# Fitting a nanobody to a rhodanese domain protein

How does a binder grip a surface that offers few polar side chains? This site, on a rhodanese domain-containing protein from Actinomycetes, is rich in alanine, glycine and proline, so a nanobody must rely largely on nonpolar fit and exposed backbone groups. All structures and outcomes here are predictions from models, and none has been checked by experiment.

Target: MPDIASVVAQARAGIVRVTADELAARLAAGAWVIDIRPVDRREAAGHIPGAVVVDRLVLEWRLDPTSAHRMRPGPALTDEVYVVCNEGYSSSLAARDLSALGFTRAGDLIDGFDGWRGAGLPVVAEPTRYVR

Starting nanobody: QVQLVESGGGLVQAGDSLTLSCAASGRTSNIIVVGWFRQHPGKEREFVASIFWSDNSTYYADSVKGRFTISRDDVKNMVYLQMNSLKPEDTAVYYCAALAPIDDDDEYGPKQYWGQGTQVTVSS

Predicted complex (target, then binder):
Amino acid sequence: MPDIASVVAQARAGIVRVTADELAARLAAGAWVIDIRPVDRREAAGHIPGAVVVDRLVLEWRLDPTSAHRMRPGPALTDEVYVVCNEGYSSSLAARDLSALGFTRAGDLIDGFDGWRGAGLPVVAEPTRYVR
Amino acid sequence: QVQLVESGGGLVQAGDSLTLSCAASGRTSNIIVVGWFRQHPGKEREFVASIFWSDNSTYYADSVKGRFTISRDDVKNMVYLQMNSLKPEDTAVYYCAALAPIDDDDEYGPKQYWGQGTQVTVSS
């Protein structure tokens, strides 16, 4: 019988997972950081510098380069795209869904935003961009 | 939007020090992070060090921790890489790169800007 832990583990087998320190290096190299956290968490805890906020409910439509609803500009299918949630679980499922959409370098942040903050990395009050 | 020019590369002996400079111009107030990267012949660029514009926090690759220091001069819009105790394996083309928002009429996301690179050669 499948359970959520096994579904997450299977999702993680097909994506790239990075630590907070690795993400900081990838961000400096131009990787997309997609923050899917709900607004109350983001307002309470702040944001990763350079992060682009996209509601999880519309994530695929905003990132798909062929969608009429795509964010402009948005990542190409060959760009590095790292999804961030609070603790690094739902982001693994989201990154799997982006990989299935054709993003060849989709992944997520190990331990999520909590991991970023716990590593002592900078946090800013406002995201670089809101995508609605 | 942002232009980056590296300088300070050259030929040095193992154990020497060298300072690389990255001059940023254009819309520099919106820079998010600047990083130094290096590329050995036939290999992918690898991360060396970065400095975040928001709080000047710095991060280093393990191979350079304790030997290299990244810093910036906010007034001059300069980012520096002080390289001490240089080793032959530090030989590479060094690039600075900046992540900054796209500045156009539409909603914008971050874009990466690269310099042209500066050669560092460390002889044994």

Numbering is sequential along each chain, with no antibody scheme. Each round mutates the baseline, the best design so far.

## Round 1

Problem: In the binder's CDR3, Glu107 grazes target Arg72 and Pro73, while Gln112 touches target Ala29 and Gly30 and hydrogen-bonds to the Ala29 backbone. What do E107Y and Q112N do?

Solution: The modelled interface improves greatly, making this the baseline. Tyr107 rests on Pro73, and the shorter Asn112 bonds to the backbone of target Ala28 instead. A ring against proline and a compact amide could both help.

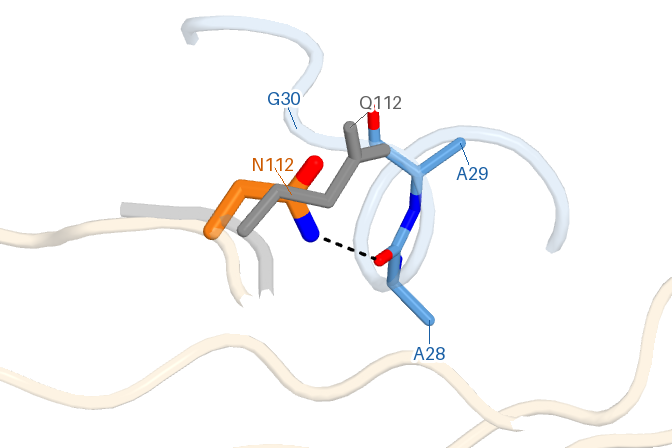
Q112N beside target Ala28, Ala29 and Gly30, with the old side chain gray, the new one orange and target residues blue. Here and below, any dashes link polar atoms that lie close in one sampled model; only those that persist from model to model count as bonds in the text.

## Round 2

Problem: Binder Val33, in CDR1, contacts target Leu27 and Ala28, and Asn112 holds its new hydrogen bond. How do V33I and N112L fare?

Solution: The calculation strongly disfavors them, and the baseline stands. Ile33 keeps only Ala28, Leu112 cannot hydrogen-bond through its side chain, and binder Tyr59 leaves target Leu121 and Pro122. The extra hydrocarbon may disturb the seating.

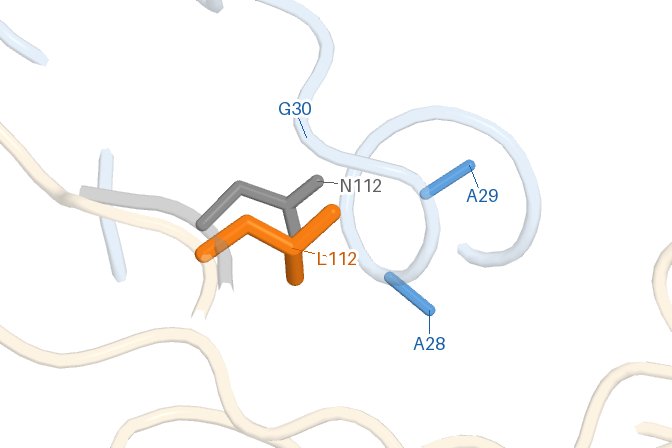
N112L beside target Ala28, Ala29 and Gly30.

## Round 3

Problem: Binder Ser29, in CDR1, has no stable contact, while Phe52, in CDR2, lies among target Ala24, Leu27, Pro49 and Pro122. What follows from S29F and F52W?

Solution: This pair is favored and carried forward. Trp52 also reaches target Trp116, and binder Tyr59 gains a hydrogen bond to the backbone of target Gly120, although Tyr107 loses Pro73. Phe29 makes no lasting contact, so the larger ring filling a nonpolar patch is the likelier cause.

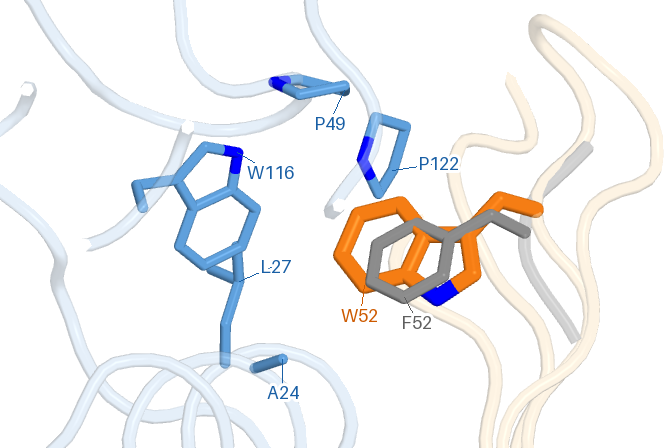
F52W among target Ala24, Leu27, Pro49, Trp116 and Pro122.

## Round 4

Problem: Binder Ser57, in CDR2, brushes target Pro122, and Tyr108, in CDR3, lies against target Pro73. What happens with S57R and Y108D?

Solution: The modelled interface deteriorates sharply, so both are dropped. The binder shifts, with Arg57 bonding to the target Gly120 backbone and Asp108 only skimming target Arg129. Without a salt bridge, the acid may gain little to offset the cost of shedding water.

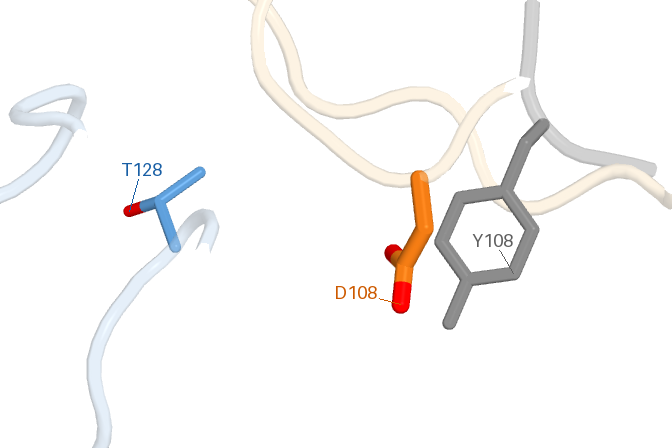
Y108D near target Thr128, with the old binder overlaid on the new pose.

## Round 5

Problem: Binder Ser54, in CDR2, skims target Pro49, Pro122 and Val124, while Asn112 bonds to Ala28 and touches Gly30. How does the site respond to S54I and N112W?

Solution: They are heavily disfavored and discarded. Ile54 meets Pro122 and Trp112 covers Ala28 and Gly30, but the hydrogen bond goes and the binder moves. Its framework residues Phe37 and Phe47 lose target Ala28 and Ala25, respectively, perhaps displaced by the added bulk.

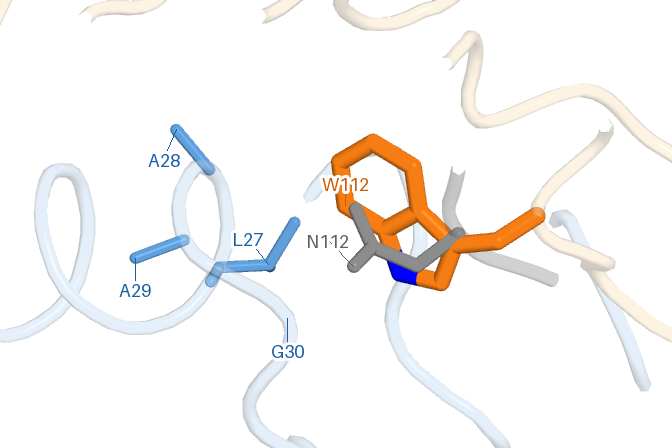
N112W beside target Leu27, Ala28, Ala29 and Gly30.

## Round 6

Problem: Binder Asp55, in CDR2, grazes target Pro122, while in CDR3 Leu99 contacts target Leu27 and Tyr108 contacts Pro73. What comes of D55P, L99F and Y108F?

Solution: A large deterioration leaves the baseline in place. Pro55 meets Pro122 and Phe99 adds target Gly50, but Phe108 has no stable partner. Binder Trp52 loses Trp116 and Asn112 loses its hydrogen bond, so the new contacts may come at the expense of established ones.

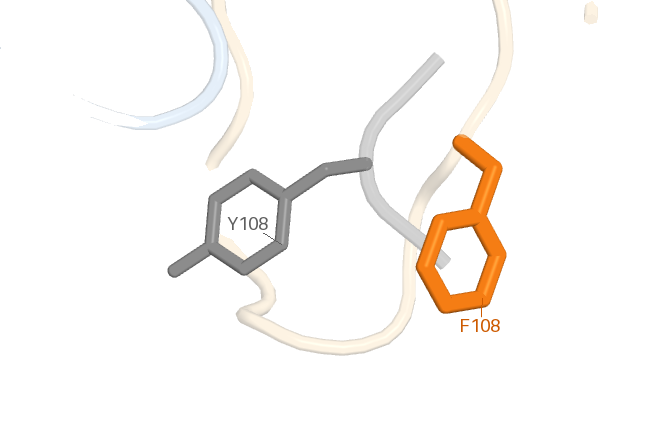
Y108F, with the old binder overlaid on the new pose and no target residue near enough to draw.

## Round 7

Problem: Binder Asp55 lies at the edge of target Pro122, while Tyr59, also in CDR2, covers Leu121 and Pro122 and bonds to Gly120. What do D55I and Y59L do?

Solution: The calculation disfavors them, and neither is kept. Ile55 leans on Pro122, but Leu59 trades all the tyrosine's partners for target Asp21. Leucine has neither ring nor hydroxyl, which probably matters against this loop.

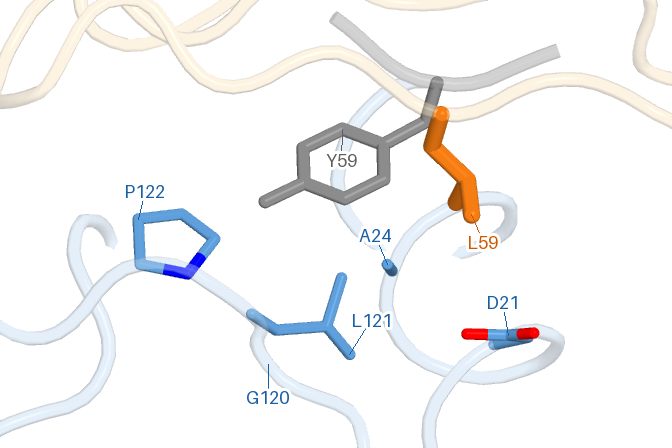
Y59L with target Asp21, Ala24, Gly120, Leu121 and Pro122.

## Round 8

Problem: Binder Trp52 occupies the patch that includes target Trp116, and Asp103, in CDR3, has no stable contact. How do W52F and D103Y compare with the baseline?

Solution: The modelled interface deteriorates, so Trp52 stays. The pose shifts, Phe52 misses Trp116, and binder Tyr59 loses its bond to Gly120. Tyr103 finds no partner. This mirrors round 3 and strengthens the case for tryptophan.

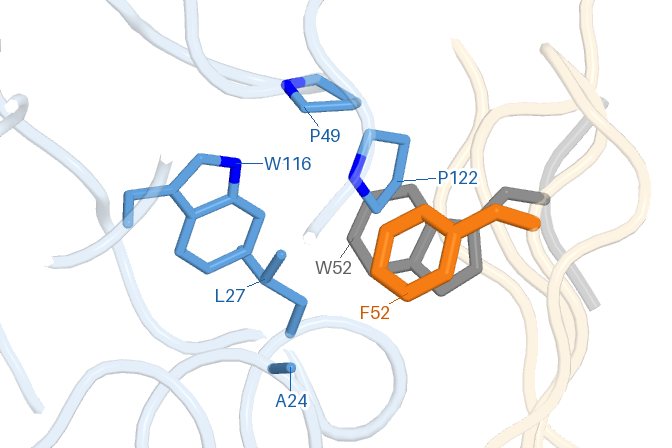
W52F among target Ala24, Leu27, Pro49, Trp116 and Pro122.

## Round 9

Problem: Binder Tyr59 engages the target loop from Gly120 to Pro122, and Lys111, in CDR3, lies against target Trp32. What follows from Y59M and K111Y?

Solution: The pair is strongly disfavored and set aside. The model cannot place this binder with confidence, so contacts offer no explanation.

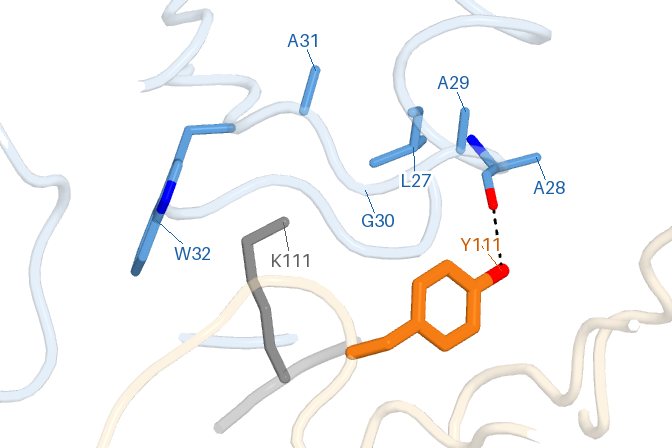
K111Y with target Leu27, Ala28, Ala29, Gly30, Ala31 and Trp32.

## Round 10

Problem: Binder Ser54 lightly touches target Pro49, Pro122 and Val124, and Tyr108 rests on Pro73. What do S54N and Y108K bring?

Solution: They are disfavored, and the baseline holds. Asn54 bonds to the backbone of target Val123 and contacts Val124, but Lys108 only brushes Pro73 and Arg129. A positive charge near that arginine may outweigh the new bond.

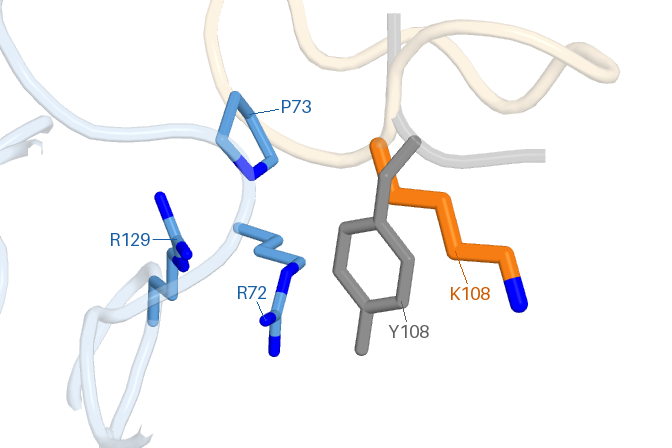
Y108K near target Arg72, Pro73 and Arg129.

## Round 11

Problem: Binder Asp55 grazes target Pro122, and Tyr59 contacts Gly120, Leu121 and Pro122. What happens with D55E and Y59K?

Solution: The modelled interface deteriorates, and both are dropped. Glu55 reaches Pro122, while Lys59 forms a salt bridge with target Asp21, bonds to the target Ala119 backbone and keeps Leu121. An exposed ion pair may be worth less than a ring against Pro122.

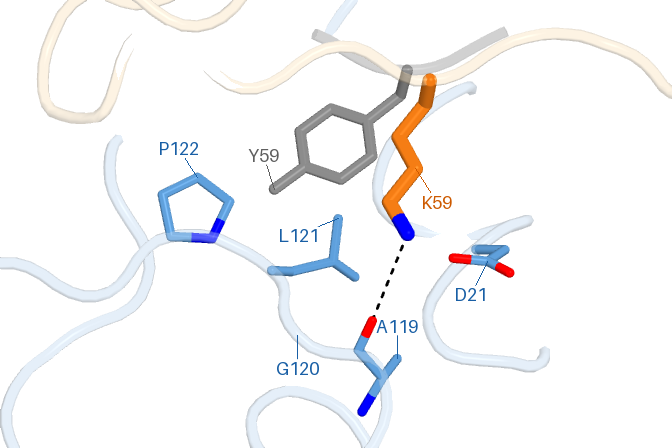
Y59K with target Asp21, Ala119, Gly120, Leu121 and Pro122.

## Round 12

Problem: In the binder's CDR3, Pro101 skims target Thr128, Tyr107 has no stable partner, and Asn112 bonds to Ala28. How do P101V, Y107W and N112S fare?

Solution: The calculation favors the trio, which becomes the baseline. Trp107 spans target Trp32 and Pro73, and binder Pro110 gains target Gly50, Thr128 and Arg129. Val101 still only skims Thr128, and Ser112 merely brushes Ala29 and Gly30. Better loop packing plausibly outweighs the lost hydrogen bond, though no mutation is isolated.

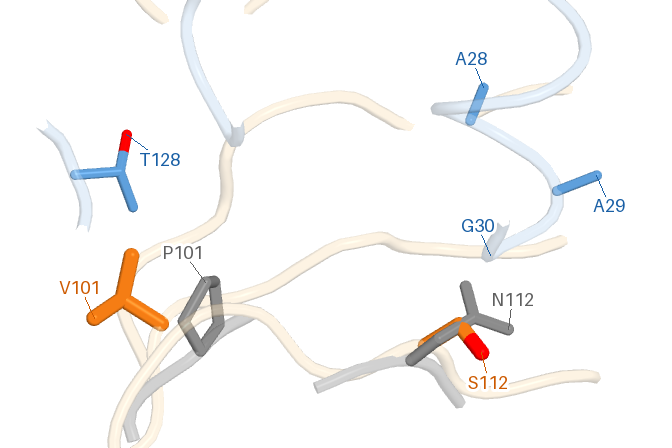
N112S and P101V with target Ala28, Ala29, Gly30 and Thr128.

## Round 13

Problem: Binder Ser57 brushes target Pro122, and Tyr108 now rests against Arg129. What do S57K and Y108V do?

Solution: The modelled interface is essentially unchanged, and the baseline is retained. Lys57 grazes target Gly120, and Val108 grazes Arg72, Pro73 and Arg129. A ring at 108 seems dispensable here, perhaps because Trp107 now covers Pro73.

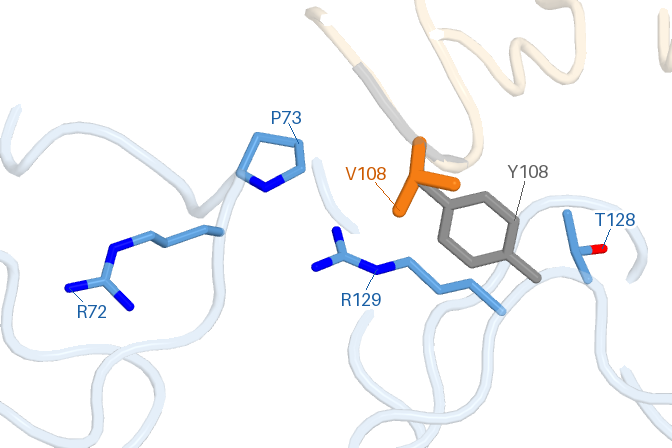
Y108V near target Arg72, Pro73, Thr128 and Arg129.

## Round 14

Problem: In the binder's CDR3, Gly109 skims target Arg129, and Pro110 nestles against Gly50, Val52, Thr128 and Arg129. What comes of G109D and P110F?

Solution: Strongly disfavored, they go no further. Asp109 finds no stable partner, Phe110 keeps only Gly50 and Thr128, and binder Trp107 loses target Trp32. Glycine and proline have distinctive backbone preferences, so replacing them may reshape the loop.

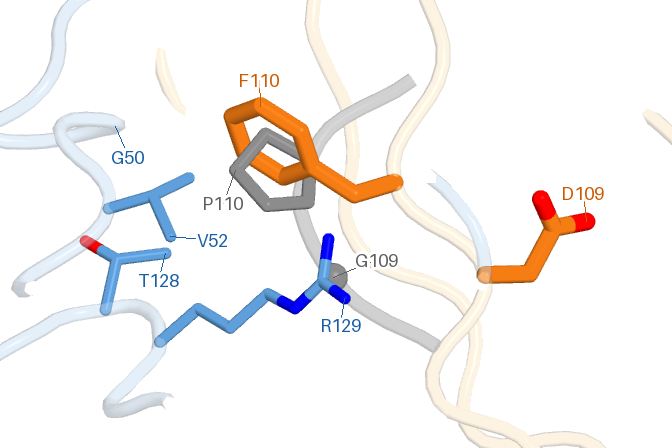
P110F and G109D with target Gly50, Val52, Thr128 and Arg129.

## Round 15

Problem: Binder Ser54 and Ser57 both brush target Pro122, and Pro110 sits between Gly50, Val52, Thr128 and Arg129. What follows from S54W, S57I and P110A?

Solution: The modelled interface deteriorates greatly, and the baseline stays. Trp54 has no lasting contact, Ile57 grazes Gly120, and Ala110 retains only Gly50. Binder Trp52 loses Leu27 and Tyr59 loses Pro122. Alanine probably underfills the proline's place, though the CDR2 mutations may contribute.

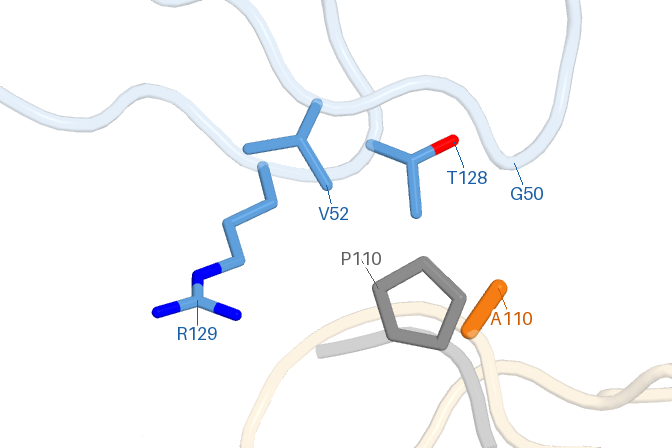
P110A with target Gly50, Val52, Thr128 and Arg129.

## What this target wants

The best design comes from round 12 and carries S29F, F52W, P101V, E107W and Q112S. The calculation strongly favors it over the start and models its interface with confidence.

Final nanobody: QVQLVESGGGLVQAGDSLTLSCAASGRTFNIIVVGWFRQHPGKEREFVASIWWSDNSTYYADSVKGRFTISRDDVKNMVYLQMNSLKPEDTAVYYCAALAVIDDDDWYGPKSYWGQGTQVTVSS

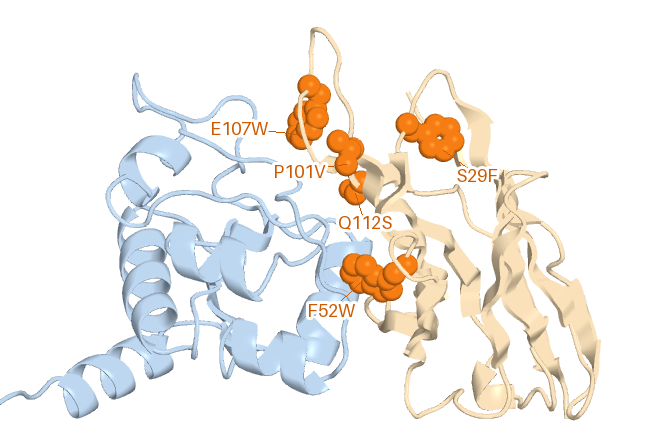
The final complex, with the target pale blue, the binder pale orange and side chains that differ from the start as orange spheres.

The predictions favor rings fitted to nonpolar patches. Binder Trp52 reaches target Trp116, Tyr59 covers Leu121 and Pro122 while bonding to Gly120, and Trp107 spans Trp32 and Pro73. Pro110 fits against target Gly50, Val52, Thr128 and Arg129, and position 112 appears to suit a small polar residue.

Around these, binder Ile32 meets target Pro49 and Gly50, and Tyr108 meets Arg129. Val33, Phe37, Phe47, Leu99 and Trp114 line the target helix from Ala25 to Ala29, with Trp114 also bonding to the Ala29 backbone.

The predictions weigh against replacing Tyr59 or Pro110, shrinking Trp52, putting a charge at 108, or placing a bulky hydrophobic residue at 112. Because mutations always come in groups, these preferences are inferences. Across the rounds, a new hydrogen bond or salt bridge does not by itself make a better modelled interface.